# Reading a minibinder's interface with a Selenomonas deaminase

The target is a reactive intermediate/imine deaminase from Selenomonas: MKKVQPMDVKANGHYSPGVAAGGMLYISGQLPMDPVTGQVVQGDAGVQAERSLLNLDKVLIAAGLSRDAVVSVHVYISDIAYWDIVNEAYARFFGGHKPARVIVPAGKLHHGALVEIEAIAECRGLNID

The starting binder has 67 residues: GEPGETPGEREERLRNLRQGRVESIAEYARLYAKIAKAYEKSTDPKKRRQYARQMREILENIARYLQ

Modelled complex:
Amino acid sequence: MKKVQPMDVKANGHYSPGVAAGGMLYISGQLPMDPVTGQVVQGDAGVQAERSLLNLDKVLIAAGLSRDAVVSVHVYISDIAYWDIVNEAYARFFGGHKPARVIVPAGKLHHGALVEIEAIAECRGLNID
Amino acid sequence: GEPGETPGEREERLRNLRQGRVESIAEYARLYAKIAKAYEKSTDPKKRRQYARQMREILENIARYLQ
């Protein structure tokens, strides 16, 4: 088991940003936290989805992976009304790559976030220090 | 366009999306610079290969926003 930590993100709490085990990278739910302020970014659910996806991408980069390695995504939204705007950001991020996915109306999220995104990526043969 | 979205709401949404792309490019550039410094300082061949891989991925992601 290897922990994956983005270079510009400080680990807080009882979790790792990513854990590589069994040829898979497990990426913890990414809240739309601004790495400079440490707070949820200002903006609608689309802006927050873009931030969560960027934070998730930093974990992929730290593992030496592209977003094309992602096989499964769970998207949590605080209100079903955000589905379309979040989906637009999601589709732009992945482009032609289509992981297994669910978008879940989850109710209130931590820190008042409108979106949280977790993912699993394939990292077979990965040598992470 | 979203159903029920006014023209003003649509324009603000599109403006926010453009700003998000600019901010993402800036953040990738800052991350690249950090990793490049780590690459220059590292003497561990495994870490250097990992940093190089990370830098290549960042450049690819920046390129996606510039198209």

The site centres on a target helix where hydrophobic Leu54 and Ile61 lie among charged Glu50, Arg51, Asp57 and Lys58. Around it are the target's Met7, Asp8 and Arg67, and a helical patch bearing Ile85 and Glu88. The binder meets this surface with two helices and an N-terminal loop.

Every structure and binding change here comes from computation, with no measurement to confirm it.

## 1. Gln54 to Trp

In which direction does Gln54 to Trp push binding? Downward, by prediction. On the binder's second helix, Gln54 rests against target Ile61 and Ala62 and hydrogen-bonds to the latter's backbone. The variant cannot be placed reliably, perhaps because the bulky ring fits poorly. The start remains the running best.

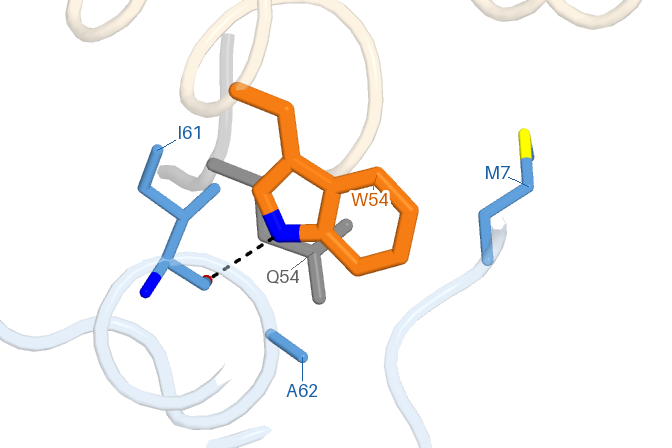
Gln54 to Trp near target Met7, Ile61 and Ala62, with the old side chain gray, the new orange and target residues blue. Here and below, any dashes link polar atoms that lie close in one sampled model; the text counts only contacts that most of the models share.

## 2. Glu2 to Leu

If we introduce Glu2 to Leu, what happens? Predicted binding increases. In the binder's loop, Glu2 sits near target Glu88, whereas leucine lies against target Asp84 and Ile85, and binder Pro3 also reaches Asp84. Trading charge repulsion for packing probably helps. This becomes the running best.

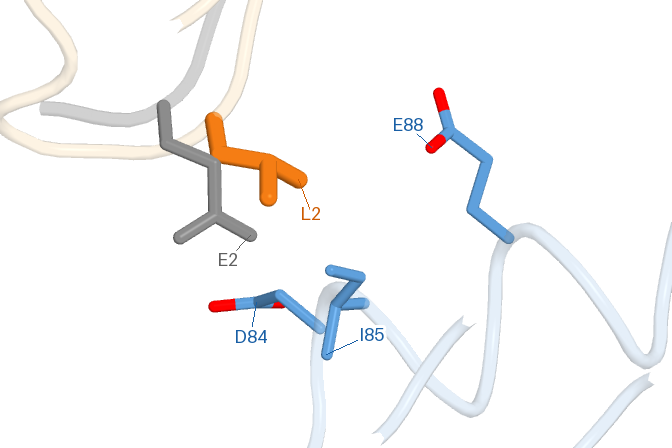
Glu2 to Leu beside target Asp84, Ile85 and Glu88.

## 3. Ser24 to Gln, Leu31 to Met, Ile58 to Val

Would these mutations tighten or loosen the grip? Neither, the prediction suggests. Binder position 24 still only grazes the target, and position 58 keeps touching target Ile61. Position 31 shifts from target Asp8 to Lys58 and Ile61. Preserving polar or hydrophobic character may explain the tolerance. None is kept.

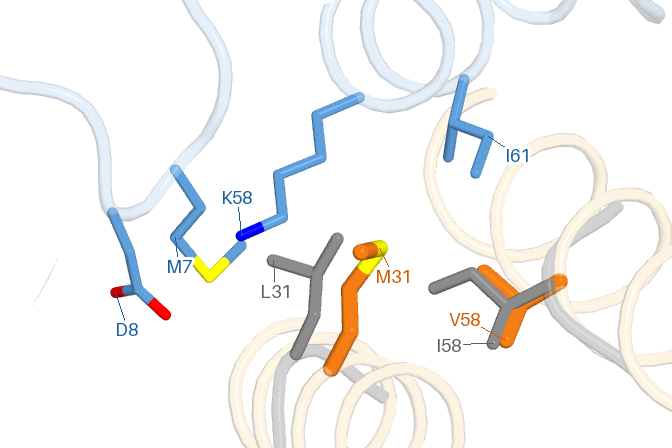
Leu31 to Met and Ile58 to Val with target Met7, Asp8, Lys58 and Ile61.

## 4. Tyr28 to Glu

Would Tyr28 to Glu strengthen the hold? No, the modelled grip is far weaker. From the binder's first helix, Tyr28 covers target Leu54, Asp57 and Ile61 and hydrogen-bonds to Asp57. Glutamate yields no dependable placement, plausibly because it removes the ring and brings acid toward acid.

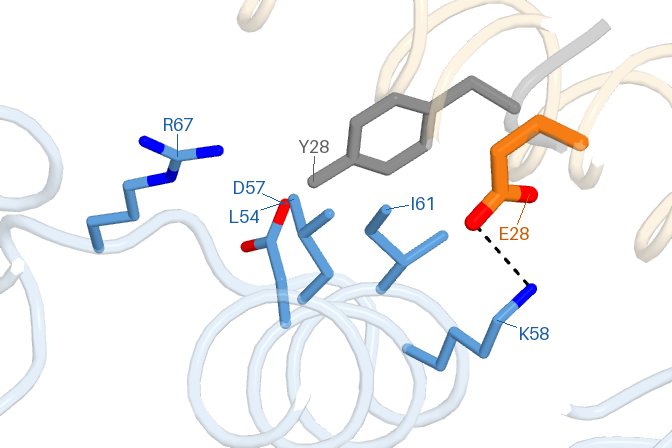
Tyr28 to Glu among target Leu54, Asp57, Ile61 and Arg67.

## 5. Arg13 to Lys, Gln54 to Tyr, Glu57 to Pro

Should we agree that this variant beats the running best? No, it is predicted to bind far worse, and its position is uncertain. Beforehand, binder Arg13 pairs with target Glu88, Gln54 bonds to the target backbone, and Glu57 touches target Leu65 and Ser66. Proline may disrupt the second helix, but its effect is not isolated.

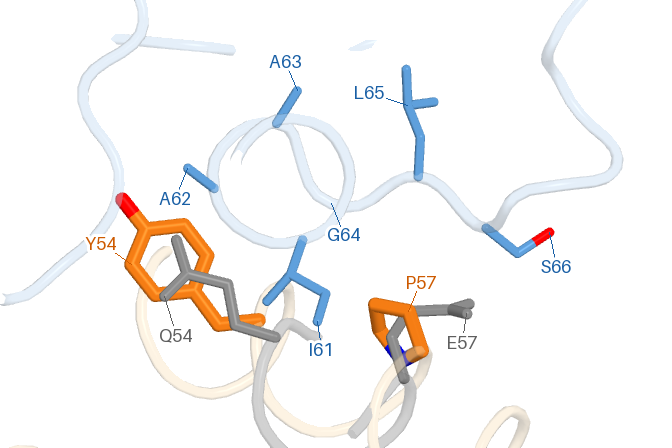
Glu57 to Pro and Gln54 to Tyr along target Ile61 through Ser66.

## 6. Leu17 to Trp, Tyr28 to Asn, Gln54 to Met

How do these mutations affect affinity? Computed affinity falls sharply, leaving no trustworthy arrangement. Tryptophan adds bulk where binder Leu17 meets target Arg92. Asparagine lacks Tyr28's broad ring, and methionine cannot donate Gln54's hydrogen bond. Any of these could contribute.

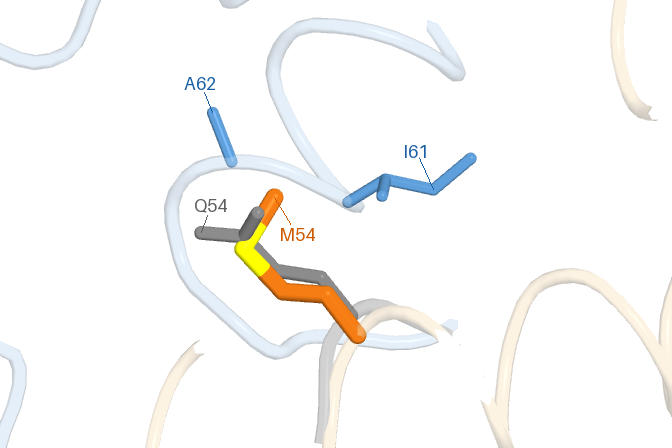
Gln54 to Met, overlaid on the earlier pose, near target Ile61 and Ala62.

## 7. Leu2 to Ala, Gly20 to Glu, Gln54 to Ser

Which way does this trio move binding? Steeply downward in the prediction, with no clear docking position. Alanine and serine shorten binder side chains that reach target Ile85 and Ile61, respectively. Binder Gly20 skims target Glu50, so an acid there might also be repelled.

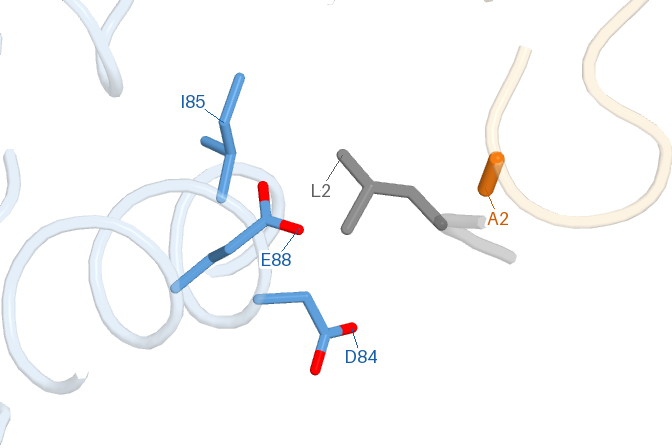
Leu2 to Ala, overlaid on the earlier pose, near target Asp84, Ile85 and Glu88.

## 8. Leu2 to Tyr, Glu27 to Asn, Arg53 to Phe

What happens when these mutations go in together? Expected binding drops greatly, and the complex is unresolved. Neutral asparagine cannot reproduce binder Glu27's salt bridges to target Arg51 and Lys58. The new rings, replacing side chains that touch target Ile85 and Gly64, may share the blame.

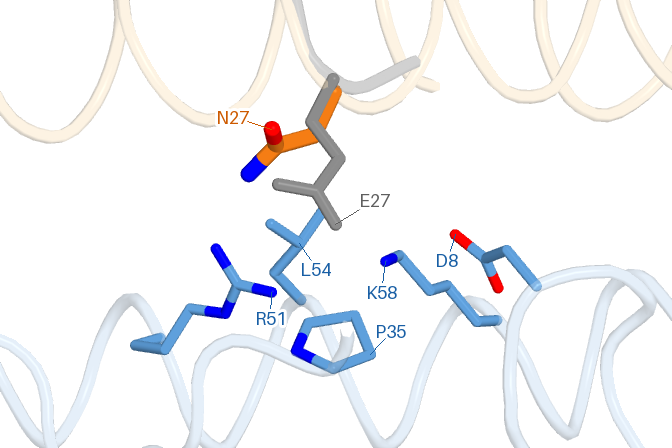
Glu27 to Asn, overlaid on the earlier pose, near target Asp8, Arg51 and Lys58.

## 9. Glu27 to Gln, Gln54 to Ile, Arg64 to Glu

Does this combination tighten or loosen the hold? It loosens the predicted hold greatly, giving no credible placement. Binder Glu64 could attract target Arg67, where arginine faces a like charge. Any such benefit may be outweighed by removing the binder's charge at 27 and hydrogen-bonding amide at 54.

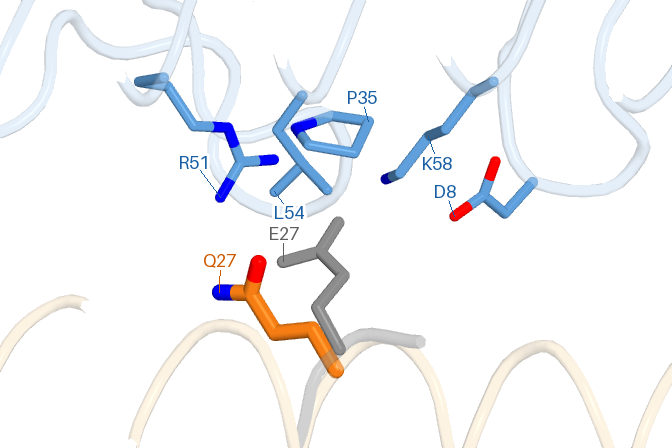
Glu27 to Gln, overlaid on the earlier pose, near target Asp8, Arg51 and Lys58.

## 10. Leu17 to Gln, Ile58 to Val, Arg64 to Lys

Would these mutations strengthen the grip? No, modelled binding weakens, and the binder sits differently. Its Lys64 forms a salt bridge with target Asp68, but Val58 loses steady contact with target Ile61, and Gln17 only brushes target Glu50 and Arg92. Lost packing may cost more than the charge pair returns.

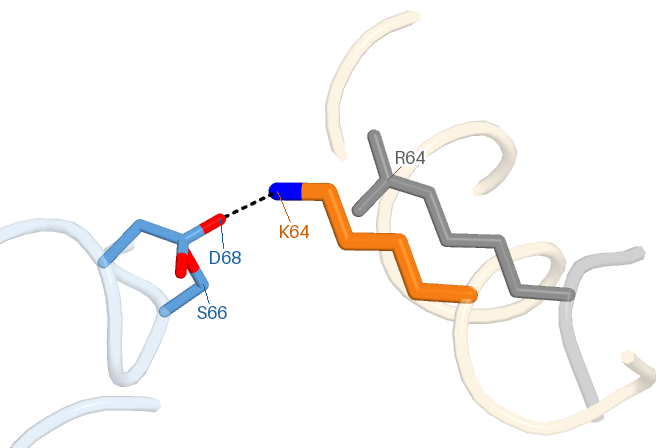
Arg64 to Lys near target Ser66 and Asp68, with the old binder overlaid on the new pose.

## 11. Glu27 to Asp, Glu57 to Tyr, Arg64 to Lys

Is it fair to claim that this variant outdoes the running best? Yes, it is predicted to bind far better, and all three mutations carry forward.

Where binder Glu57 touches target Leu65 and Ser66, tyrosine lies against target Asp57, Ile61 and Ser66 and hydrogen-bonds to Asp57 and Arg67. A ring tipped with a hydroxyl seems well suited to this mixed surface. Binder Asp27 retains both salt bridges and meets target Pro35, while Lys64 stays near target Arg67 without pressing against it. Elsewhere, binder Leu17 and Arg21 engage target Glu50. No single mutation can take the credit.

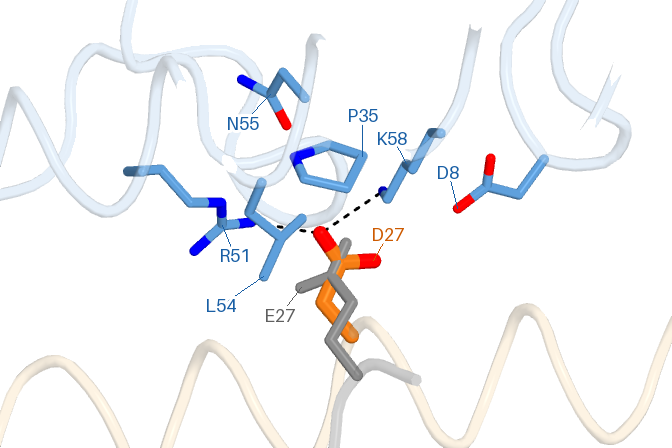
Glu27 to Asp among target Asp8, Pro35, Arg51 and Lys58.

## 12. Ser24 to Leu

What effect does Ser24 to Leu have on affinity? None is discernible in the prediction. Serine scarcely reaches target Arg51 and Leu54, while leucine nestles against both and Glu50. The added contacts do not explain the flat result, and serine stays.

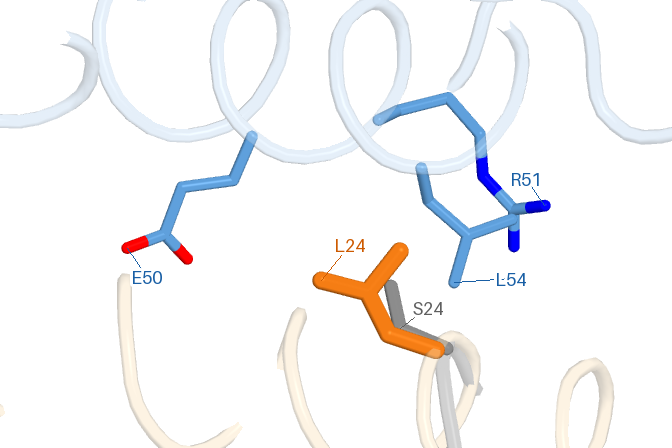
Ser24 to Leu beside target Glu50, Arg51 and Leu54.

## 13. Leu17 to Met, Glu23 to Leu, Leu31 to Met

Where do these first-helix mutations send binding? Far downward, as computed, with no settled binding geometry. In the running best, Leu17 contacts target Val47 and Glu50, and Leu31 contacts target Asp8, Lys58 and Ile61. Flexible methionines may fit less well, although design 3 tolerates Met31. Removing binder Glu23's charge near target Asp34 does not rescue the combination.

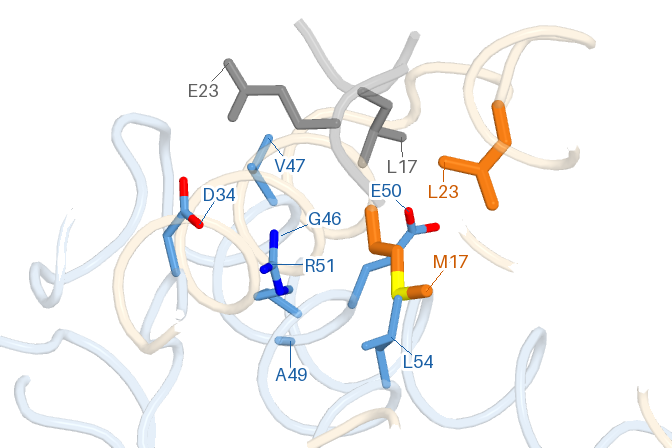
Leu17 to Met and Glu23 to Leu, overlaid on the earlier pose, near target Asp34, Val47 and Glu50.

## 14. Leu17 to Tyr

What happens if we introduce only Leu17 to Tyr? Predicted binding decreases sharply. The side chain leaves target Val47 and Glu50 for Arg92, and binder Arg21 loses its salt bridge to target Glu50. The ring is probably too large for leucine's niche.

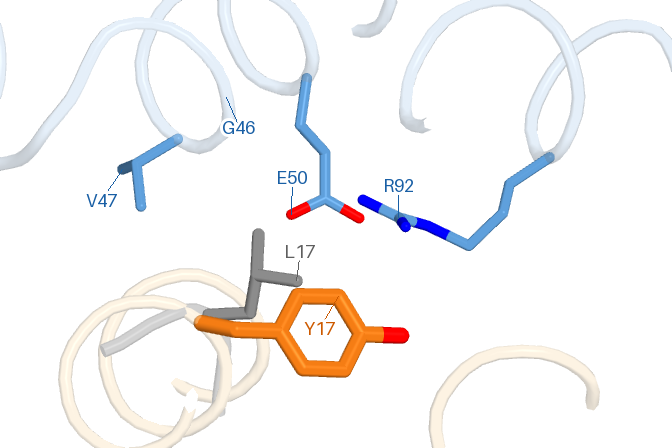
Leu17 to Tyr with target Gly46, Val47, Glu50 and Arg92.

## 15. Leu31 to Gly, Lys34 to Leu, Ile35 to Phe

Would this set make the grip tighter or looser? Looser, by prediction. Binder Leu34 keeps lysine's contacts with target Met7 and Asp8, and Phe35 keeps target Met7 while adding Ile61. Glycine, however, gives up Leu31's packing and may destabilize the binder's helix, a plausible but unisolated cause.

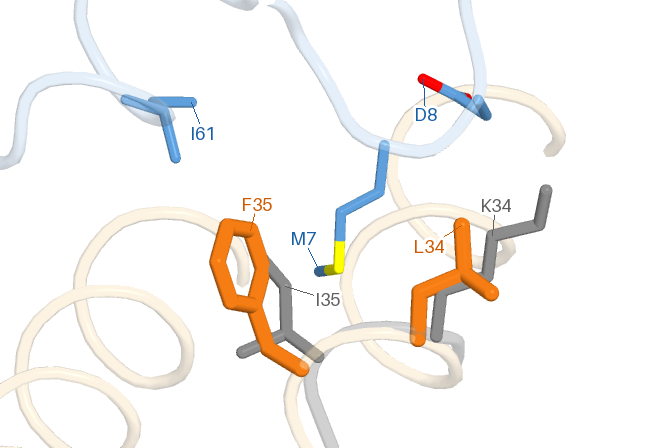
Lys34 to Leu and Ile35 to Phe near target Met7, Asp8 and Ile61.

## 16. Asn61 to Ser

Would Asn61 to Ser strengthen the hold? Yes, predicted binding improves, and the mutation is kept. From the binder's second helix, either side chain hydrogen-bonds to target Asp57 and Arg67. Smaller serine may allow a closer fit, since binder Arg21, Asp27 and Tyr28 gain packing against target Glu50, Leu54 and Asp57, respectively.

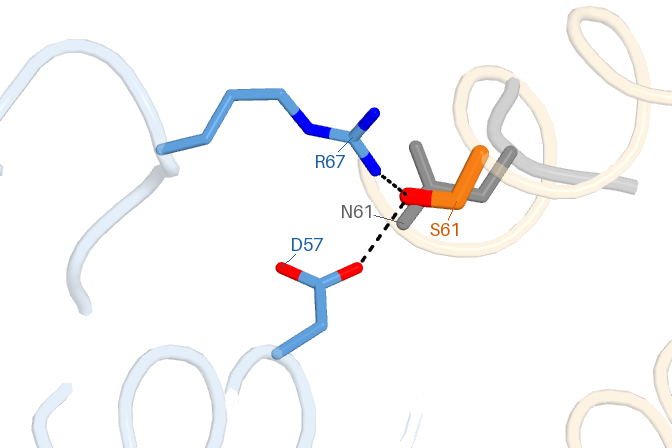
Asn61 to Ser beside target Asp57 and Arg67.

## What this target wants

The best overall is design 16, predicted to bind far better than the start: GLPGETPGEREERLRNLRQGRVESIADYARLYAKIAKAYEKSTDPKKRRQYARQMRYILESIAKYLQ

It carries Glu2 to Leu, Glu27 to Asp, Glu57 to Tyr, Asn61 to Ser and Arg64 to Lys.

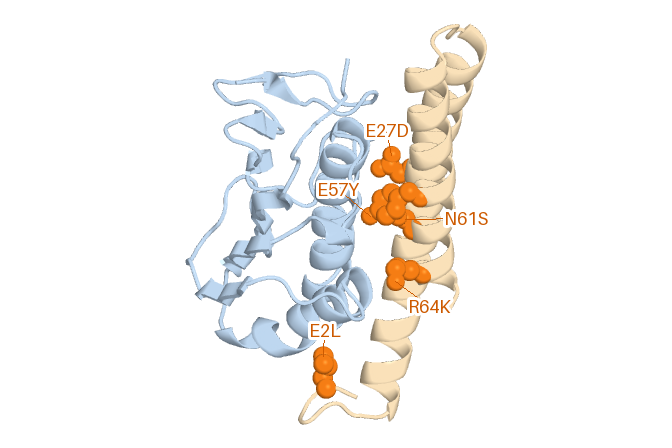
The final complex, with the target pale blue, the binder pale orange and side chains differing from the start as orange spheres.

The predictions favor hydroxyl-bearing side chains at binder positions 28, 57 and 61: two tyrosines and a serine that all bond to target Asp57, with the latter two also reaching Arg67. They favor an acid at 27 between target Arg51 and Lys58, though the evidence at 27 and 57 comes from combined mutations. Leucine suits position 2, against target Ile85, and position 17, against target Val47 and Glu50. The favored binder also keeps Leu31, Gln54 and Ile58 around target Ile61, and arginines at 13 and 21 opposite target Glu88 and Glu50.

The predictions disfavor glutamate at binder position 2 or 28, tyrosine at 17 and tryptophan at 54. Less directly, they caution against neutralizing position 27, replacing Gln54 with other residues, or putting glycine at 31 or proline at 57 within the helices.